# Substitutions in an antibody Fv modelled against a *Vagococcus fluvialis* protein

The target is a saccharopine dehydrogenase NADP-binding domain-containing protein from *Vagococcus fluvialis*.

Target sequence, possibly a single domain: MKNKLLIIGGHGAVGSIILKDLIRKGIPESKIVIAGRNKEKMAAFIKKEKLAIDYLTLDIHQPVDKEVLKDIRMILMCIDQVGTEFVSELINLKIDYVDIYS

Starting Fv, with heavy (HC) and light (LC) chains each numbered sequentially: VH: QVHLVQSGAEVKEPGSSVTVSCKASGGSFSDYPISWVRQAPGQGLEWMGGIFPMFDYTTSAQRFQGRVTFTADESTTTVYMDLSSLRSDDTAVYYCARGDQGDFYFLLSGSYYYLASWGQGTLVTVSS VL: EIVMTQSPATLSLSSGERATLSCRASRSVDNYLAWYQQKPGQAPRLLIYDASNLATGFSARFAGSGSGTEFTLTISSLQSEDSAIYYCQQNYEPPSWTFGQGTKVEIK

A model of the two together, with the target as the first chain:
Amino acid sequence: MKNKLLIIGGHGAVGSIILKDLIRKGIPESKIVIAGRNKEKMAAFIKKEKLAIDYLTLDIHQPVDKEVLKDIRMILMCIDQVGTEFVSELINLKIDYVDIYS
Amino acid sequence: QVHLVQSGAEVKEPGSSVTVSCKASGGSFSDYPISWVRQAPGQGLEWMGGIFPMFDYTTSAQRFQGRVTFTADESTTTVYMDLSSLRSDDTAVYYCARGDQGDFYFLLSGSYYYLASWGQGTLVTVSS
Amino acid sequence: EIVMTQSPATLSLSSGERATLSCRASRSVDNYLAWYQQKPGQAPRLLIYDASNLATGFSARFAGSGSGTEFTLTISSLQSEDSAIYYCQQNYEPPSWTFGQGTKVEIK
């Protein structure tokens, strides 16, 4: 059941613009998840923007918990990162990955 | 280059249902939404709705809600439009259409949503 | 839903003239507007996307412009093969990516 879009940094400056544009284009909010390290900031962002999306607490510098990503079809990376370890884990999970900084 | 091939013409009685198929080849199937657009004789284009296979969701224009259903079969790369409770003003050519598969990561680009590729059209005639 | 209104309904011009087609949206659609060309008995062809980007396979004689609620398609030197019906479509707001009613372009 991999049918959701995960936006890492979706509550940030760049990520929120992309998120809102995708919703306007017709991607259902129920299919969108944002991720980051700070759950309080993500929850506050969702409440402020009156969105019906989910969030995940995720640190891209830690090992990937595949159960957390089980429903994710595609990841948009909207924060600047270093290293390739996270991307390698996504290949093993067959999750499509788009990095807007590369 | 994606190619969209539709099922053949149909003649239907009022009150019945019709299914039009649209087989996609030559491109990624599940990554792009497929829209349905109809055109009554001598009339303009009318967007009916569509299916977004990647996200397993459908949407339809308000005037068709409750009468139209879109489904996809990934194993045959085919999309179906089912229109029920047919009436004479549903007589039209029905097109499937989708965006161009050009550059990588098109979810973020406008060309993903514009209808660059069109099927040949399927005439559905609802007899009065 | 966003209503798209095209004018004129029919535009009759001589070969070589400049054709100007208008499309107005009932609410802002930013630059999320496409133009399509349709000849008799054929499916529409995507001509312009994102208000001003020319689709592959069309001459640079075609140009799109505008944003917000007012959009224009211009054909700088009308050729016989440009005789068709032209539709605008907004892709700003689902679930109704609505089309205009069309402008028929004819060569005298």

All structures and effects on binding described here are computed predictions, and none has been measured.

## 1. HC position 57

Changing HC tyrosine 57 to glycine gives a better predicted binder than the starting design. In CDR-H2, the tyrosine lies against target Pro28, whereas glycine only grazes Pro28 and Lys31. HC Phe55 gains contact with target Lys4, and a salt bridge to target Arg73 passes from HC Asp31 to HC Glu74, while LC Tyr32 loses its hydrogen bonds. Removing an ill-fitting side chain may let the Fv settle differently. This mutant becomes the reference, the best design so far, on which subsequent mutants are built.

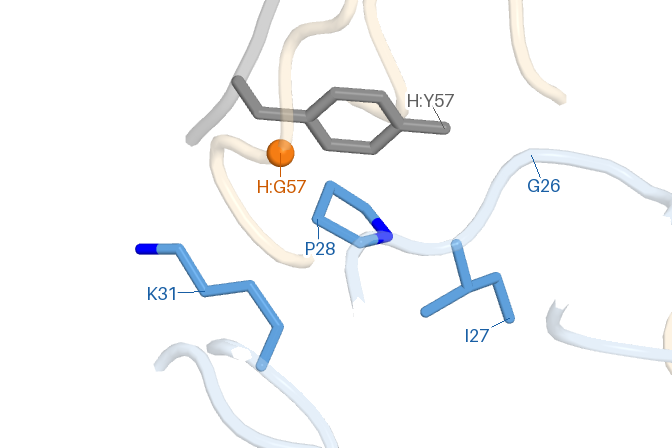
HC tyrosine 57 to glycine beside target Gly26, Ile27, Pro28 and Lys31, with the old side chain gray, the new one orange and target residues blue. Only one of the repeated predictions is pictured each time, with dashes for its possible hydrogen bonds; some don't hold up in repeat predictions, and the text doesn't count them.

## 2. HC position 56

With HC aspartate 56 changed to arginine, the Fv is expected to be a weaker binder. The aspartate sits at the edge of target Lys31; arginine reaches target Met1 instead, and neighbouring HC Phe55 loses its backbone hydrogen bond to Lys31. A positive charge may be unwelcome beside this lysine. The reference keeps aspartate.

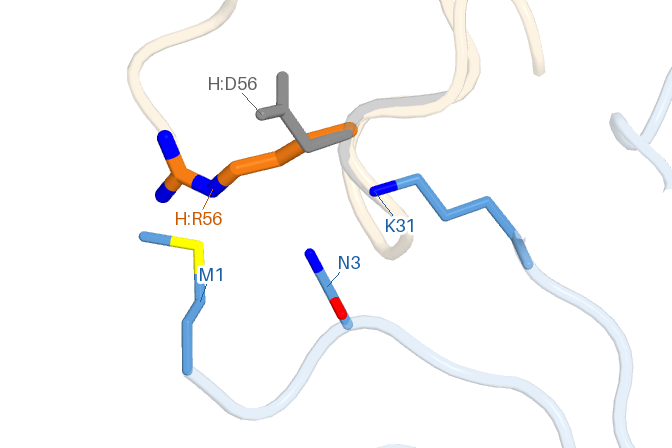
HC aspartate 56 to arginine, with target Met1, Asn3 and Lys31.

## 3. HC position 104

Substituting HC phenylalanine 104 to leucine leaves predicted binding about the same. This CDR-H3 phenylalanine has no steady partner, while leucine meets target Met74 and Asp96. The added contacts bring no evident advantage, and the reference is unchanged.

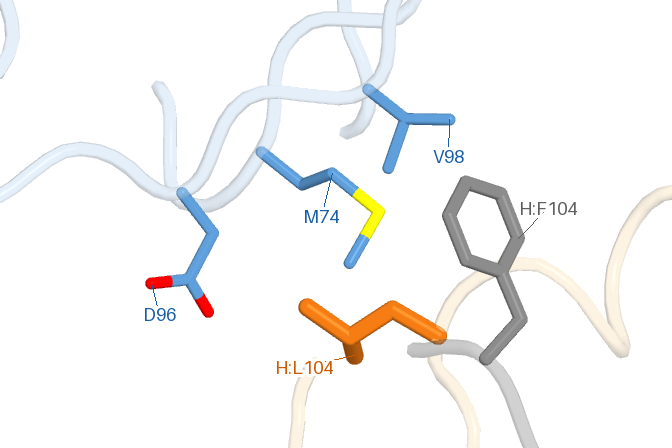
HC phenylalanine 104 to leucine near target Met74, Asp96 and Val98, with the old binder laid onto the new pose.

## 4. HC positions 57, 110, 113 and 116

This mutant combines HC glycine 57 to phenylalanine, glycine 110 to serine, tyrosine 113 to glutamate and alanine 116 to glycine, and is a better predicted binder. HC Phe57 covers target Gly26, Ile27 and Pro28, a loop that glycine scarcely reaches. In CDR-H3, HC Glu113 gives up the tyrosine's contacts with target Arg24 but forms a salt bridge with target Lys25. Neither HC Ser110 nor HC Gly116 contacts the target steadily.

Elsewhere, LC Tyr92 engages target Arg24, and the HC Glu74 salt bridge is lost. The new ring and charge pair are both plausible contributors, but their effects cannot be separated. All four substitutions enter the reference.

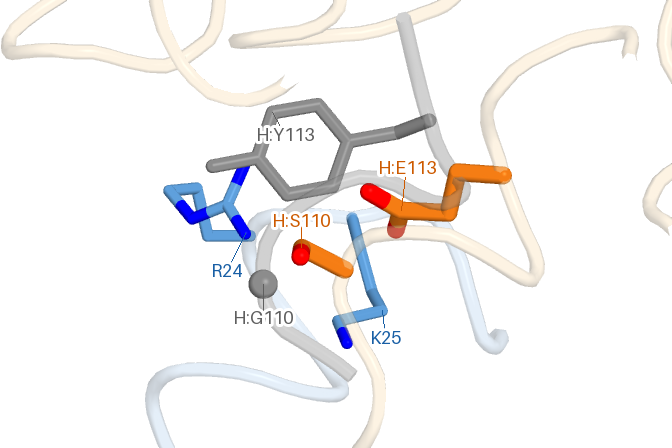
HC tyrosine 113 to glutamate and glycine 110 to serine, with target Arg24 and Lys25.

## 5. LC position 92

A poorer predicted binder results from changing LC tyrosine 92 to glycine. The CDR-L3 tyrosine rests against target Arg24 and hydrogen-bonds to it through the backbone. Glycine keeps only a marginal contact, and nearby LC Pro94 leaves target Lys25 and Gly26. The ring probably provides a surface for the long arginine side chain and steadies the loop, so the reference retains it.

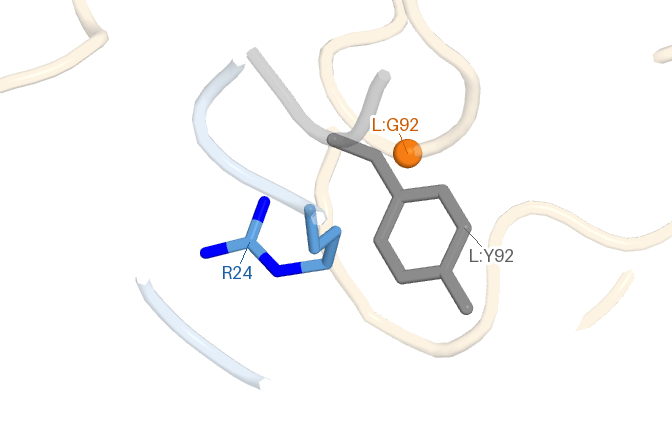
LC tyrosine 92 to glycine, with target Arg24.

## 6. HC positions 104 and 113

Together, HC phenylalanine 104 to leucine and glutamate 113 to valine are expected to make a stronger binder. HC Leu104 gains contact with target Asp96, while HC Val113 only brushes target Lys25, giving up the salt bridge. Hydrogen bonds appear from the HC Ser109 backbone to Lys25 and from LC Tyr32 to target Arg24.

Because the leucine alone made no clear difference earlier, the valine may be responsible, although the background has since changed. An exposed salt bridge often adds little, since both charges must shed water to pair. Both substitutions are carried forward.

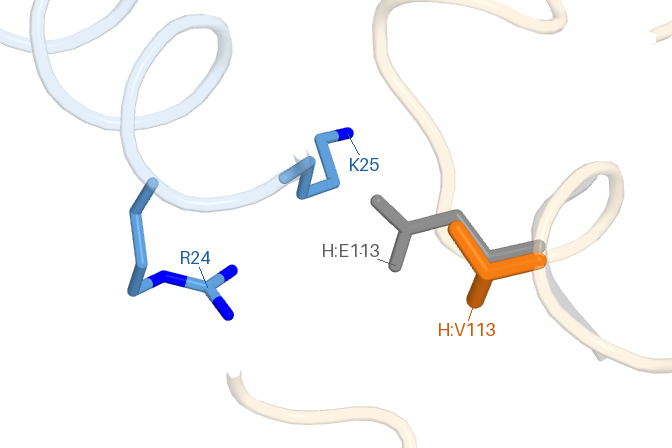
HC glutamate 113 to valine, with target Arg24 and Lys25.

## 7. HC positions 56 and 109

Pairing HC aspartate 56 to histidine with serine 109 to tryptophan yields a much poorer predicted binder. Histidine, like arginine before it, contacts target Met1, and the aspartate's backbone hydrogen bond to target Lys31 disappears. Tryptophan loses the serine's backbone bond to target Lys25. HC Phe55 also leaves target Lys4 and Met74. Either larger side chain could displace its loop, and neither is kept.

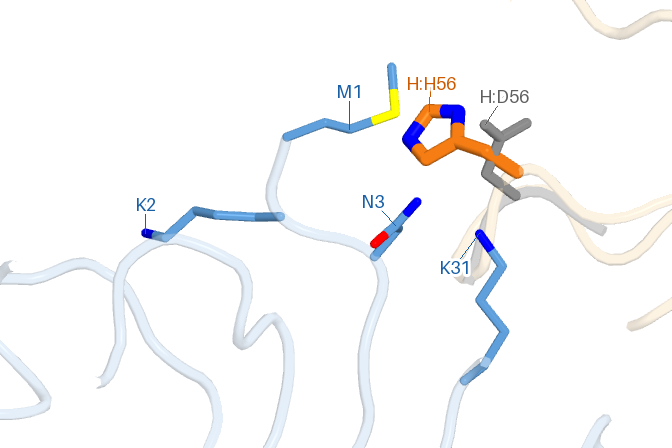
HC aspartate 56 to histidine, with target Met1, Lys2, Asn3 and Lys31.

## 8. HC position 57

When HC phenylalanine 57 is changed to tyrosine, the Fv is expected to be a far weaker binder. Both rings lie against target Gly26, Ile27, Pro28 and Lys31, so the contacts do not explain the drop. The added hydroxyl may be crowded or lack a polar partner, which would also fit the earlier benefit of removing tyrosine here. Phenylalanine stays.

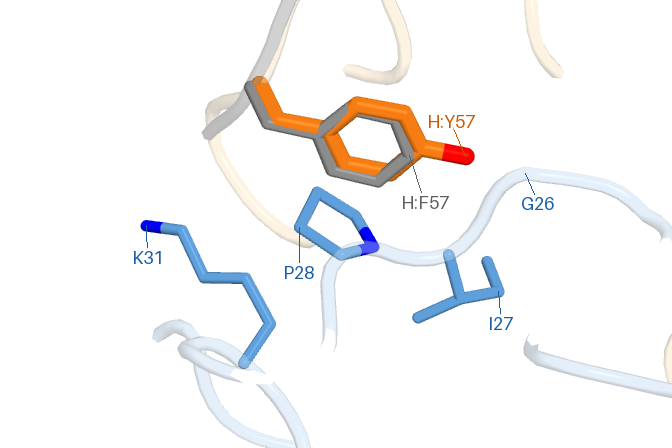
HC phenylalanine 57 to tyrosine, with target Gly26, Ile27, Pro28 and Lys31.

## 9. HC positions 55 and 108

The mutant carrying HC phenylalanine 55 to valine and leucine 108 to arginine is a much poorer predicted binder. HC Phe55 spans target Lys4, Leu5, Ile27 and Met74; of these, the smaller valine retains only Leu5, though it also meets Asn3 and Lys31. Arginine abandons the leucine's contacts with target Ile18 and Ile100 and ends up just within reach of target Lys25. Both substitutions reduce hydrophobic packing, so either could account for the loss. The reference stands.

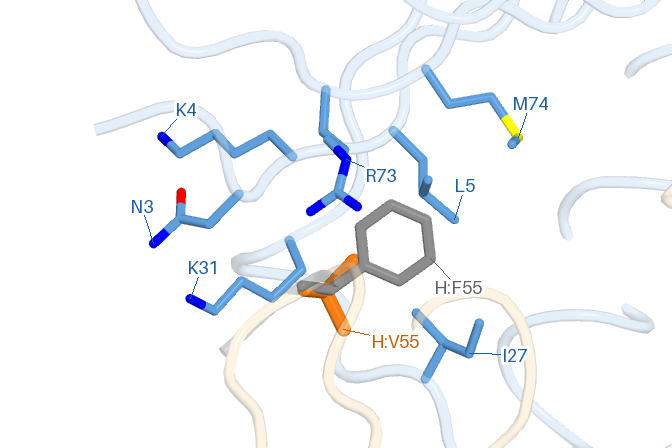
HC phenylalanine 55 to valine, with target Asn3, Lys4, Leu5, Ile27, Lys31, Arg73 and Met74.

## 10. HC position 55

On its own, HC phenylalanine 55 to asparagine is expected to give a far weaker binder. The mutant cannot be placed reliably on the target, so its contacts are unknown. A small polar amide is presumably a poor replacement for a ring lying among target Leu5, Ile27 and Met74. As the valine mutant also suggests, this site appears to need nonpolar bulk, and phenylalanine is retained.

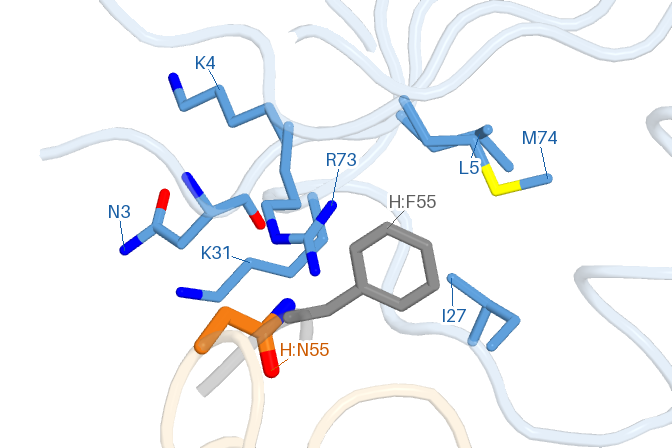
HC phenylalanine 55 to asparagine, laid onto the earlier design's pose, with target Asn3, Lys4, Leu5, Ile27, Lys31, Arg73 and Met74.

## 11. HC positions 30, 56 and 57 and LC position 94

Combining HC serine 30 to aspartate, aspartate 56 to glutamate and phenylalanine 57 to leucine with LC proline 94 to asparagine produces a far poorer predicted binder. HC Asp30, in CDR-H1, gains a salt bridge with target Arg73, but the other positions lose ground. HC Glu56 keeps its charge yet lacks the backbone bond to target Lys31, HC Leu57 reaches only target Pro28, and LC Asn94 retains target Gly26 but not Lys25. These losses seem to outweigh the new charge pair, though none can be singled out. The whole set is dropped.

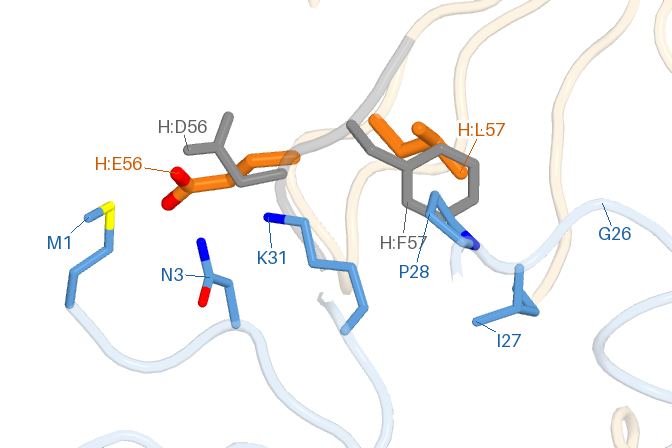
HC phenylalanine 57 to leucine and aspartate 56 to glutamate, with target Met1, Asn3, Gly26, Ile27, Pro28 and Lys31.

## 12. HC position 107

HC leucine 107 to methionine makes a poorer predicted binder. This CDR-H3 leucine sits among target Leu5, Leu22 and Met74, with a backbone hydrogen bond to target Lys25. Methionine preserves all but the Leu22 contact, while adjacent HC Leu108 loses target Ile18. Shape seems to matter as well as hydrophobicity, with branched leucine fitting better than a flexible, unbranched chain. The reference is unaltered.

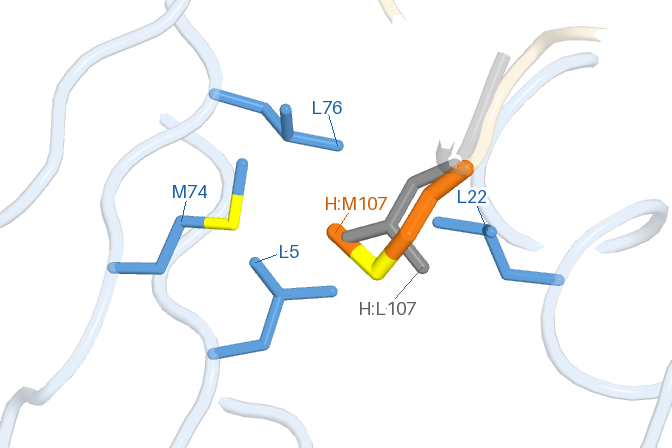
HC leucine 107 to methionine, with target Leu5, Leu22, Met74 and Leu76.

## 13. HC position 105 and LC position 32

Changing HC tyrosine 105 to asparagine alongside LC tyrosine 32 to tryptophan is expected to give a weaker binder. Asparagine still touches target Val98 but lacks the tyrosine's hydrogen bond to the target Asp99 backbone. In CDR-L1, tryptophan lies against target Arg24 and Lys25 but no longer hydrogen-bonds to the arginine. Either lost bond may matter, and both tyrosines remain in the reference.

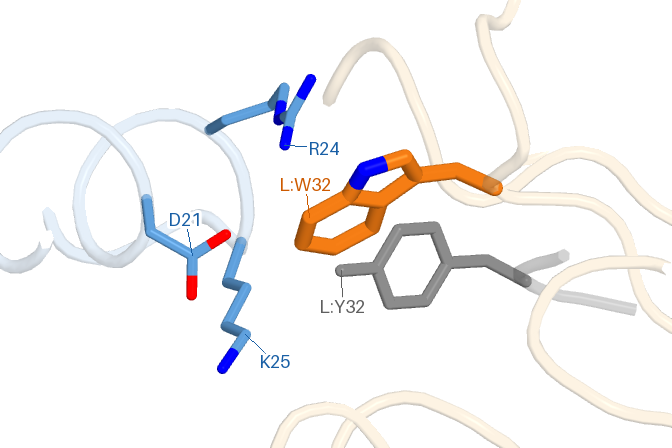
LC tyrosine 32 to tryptophan, with target Asp21, Arg24 and Lys25.

## 14. HC position 107

With HC leucine 107 changed to glutamate, the Fv is a much poorer predicted binder. The backbone bond to target Lys25 survives, but packing with target Leu5, Leu22 and Met74 is gone, and several CDR-H2 contacts also lapse. Burying a carboxylate in this nonpolar patch would be costly, which may explain why glutamate fares worse than methionine. Leucine is kept.

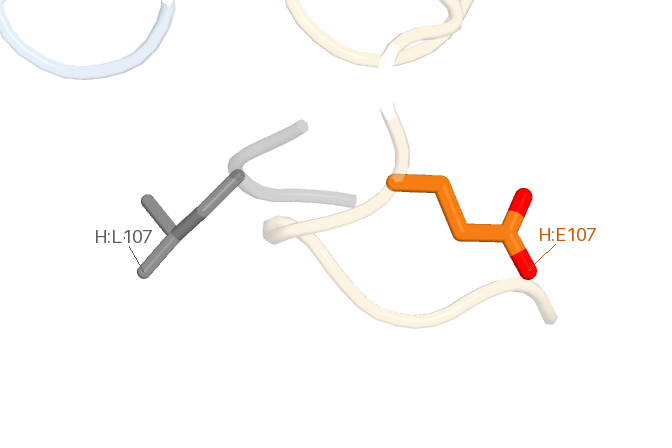
HC leucine 107 to glutamate, with the old binder laid onto the new pose and no target residue near enough to draw.

## 15. HC positions 31 and 32

The combination of HC aspartate 31 to asparagine and tyrosine 32 to glycine is expected to be a stronger binder. HC Asp31 lies near the like charge of target Asp96, and neutral asparagine plausibly relieves that repulsion without making a steady contact. HC position 32 has no steady partner before or after, so any contribution from it is probably indirect. The two CDR-H1 substitutions are not tested separately, and both join the reference.

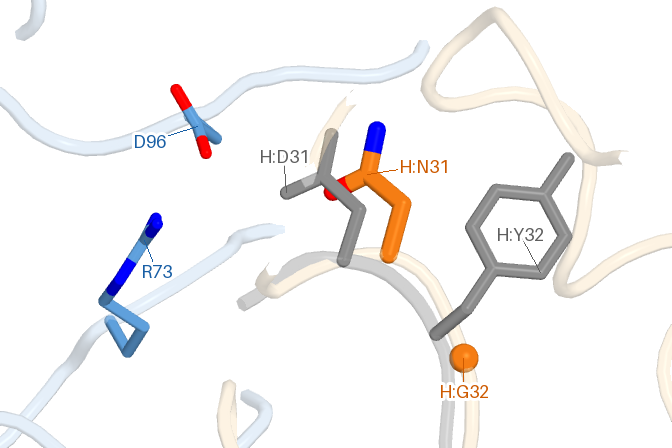
HC aspartate 31 to asparagine and tyrosine 32 to glycine, with target Arg73 and Asp96.

## The final design and the target's preferences

Mutant 15 is the best overall, a far better predicted binder than the starting Fv, with a confidently modelled interface. It differs from the start at HC Asn31, Gly32, Phe57, Leu104, Ser110, Val113 and Gly116, and its light chain is unchanged.

Final sequence: VH: QVHLVQSGAEVKEPGSSVTVSCKASGGSFSNGPISWVRQAPGQGLEWMGGIFPMFDFTTSAQRFQGRVTFTADESTTTVYMDLSSLRSDDTAVYYCARGDQGDLYFLLSSSYVYLGSWGQGTLVTVSS VL: EIVMTQSPATLSLSSGERATLSCRASRSVDNYLAWYQQKPGQAPRLLIYDASNLATGFSARFAGSGSGTEFTLTISSLQSEDSAIYYCQQNYEPPSWTFGQGTKVEIK

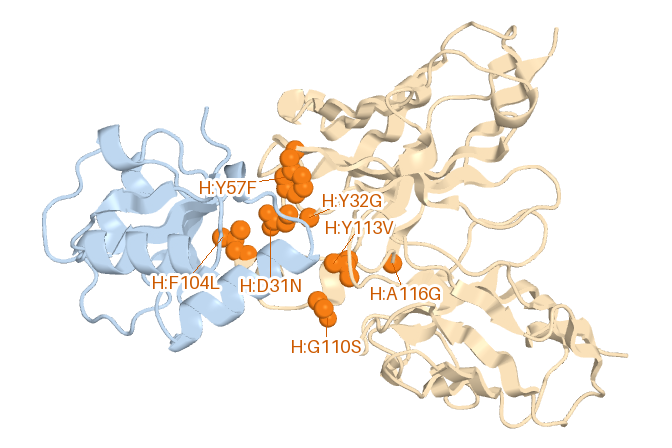
The final complex, with the target pale blue, the binder pale orange and side chains that differ from the start as orange spheres.

The predictions favor well-fitted hydrophobic side chains on the target surface formed by Leu5, Leu22, Ile27, Pro28 and Met74. The clearest preferences are phenylalanine at HC 55 and 57 and leucine at HC 107. On the light chain, they favor tyrosine at LC 92 against target Arg24.

Evidence from combined substitutions more tentatively supports HC Leu108 against target Ile18 and Ile100, hydrogen-bonding tyrosines at HC 105 and LC 32, small residues at HC 109 and 113 near target Lys25, and a neutral HC 31 near target Asp96. At HC 56, beside target Lys31, every mutant lacking aspartate is a poorer predicted binder.

The predictions disfavor a small polar residue at HC 55, a hydroxyl on the HC 57 ring, and methionine or especially glutamate at HC 107. Although the target offers many charges, adding salt bridges appears less dependable than preserving the nonpolar fit.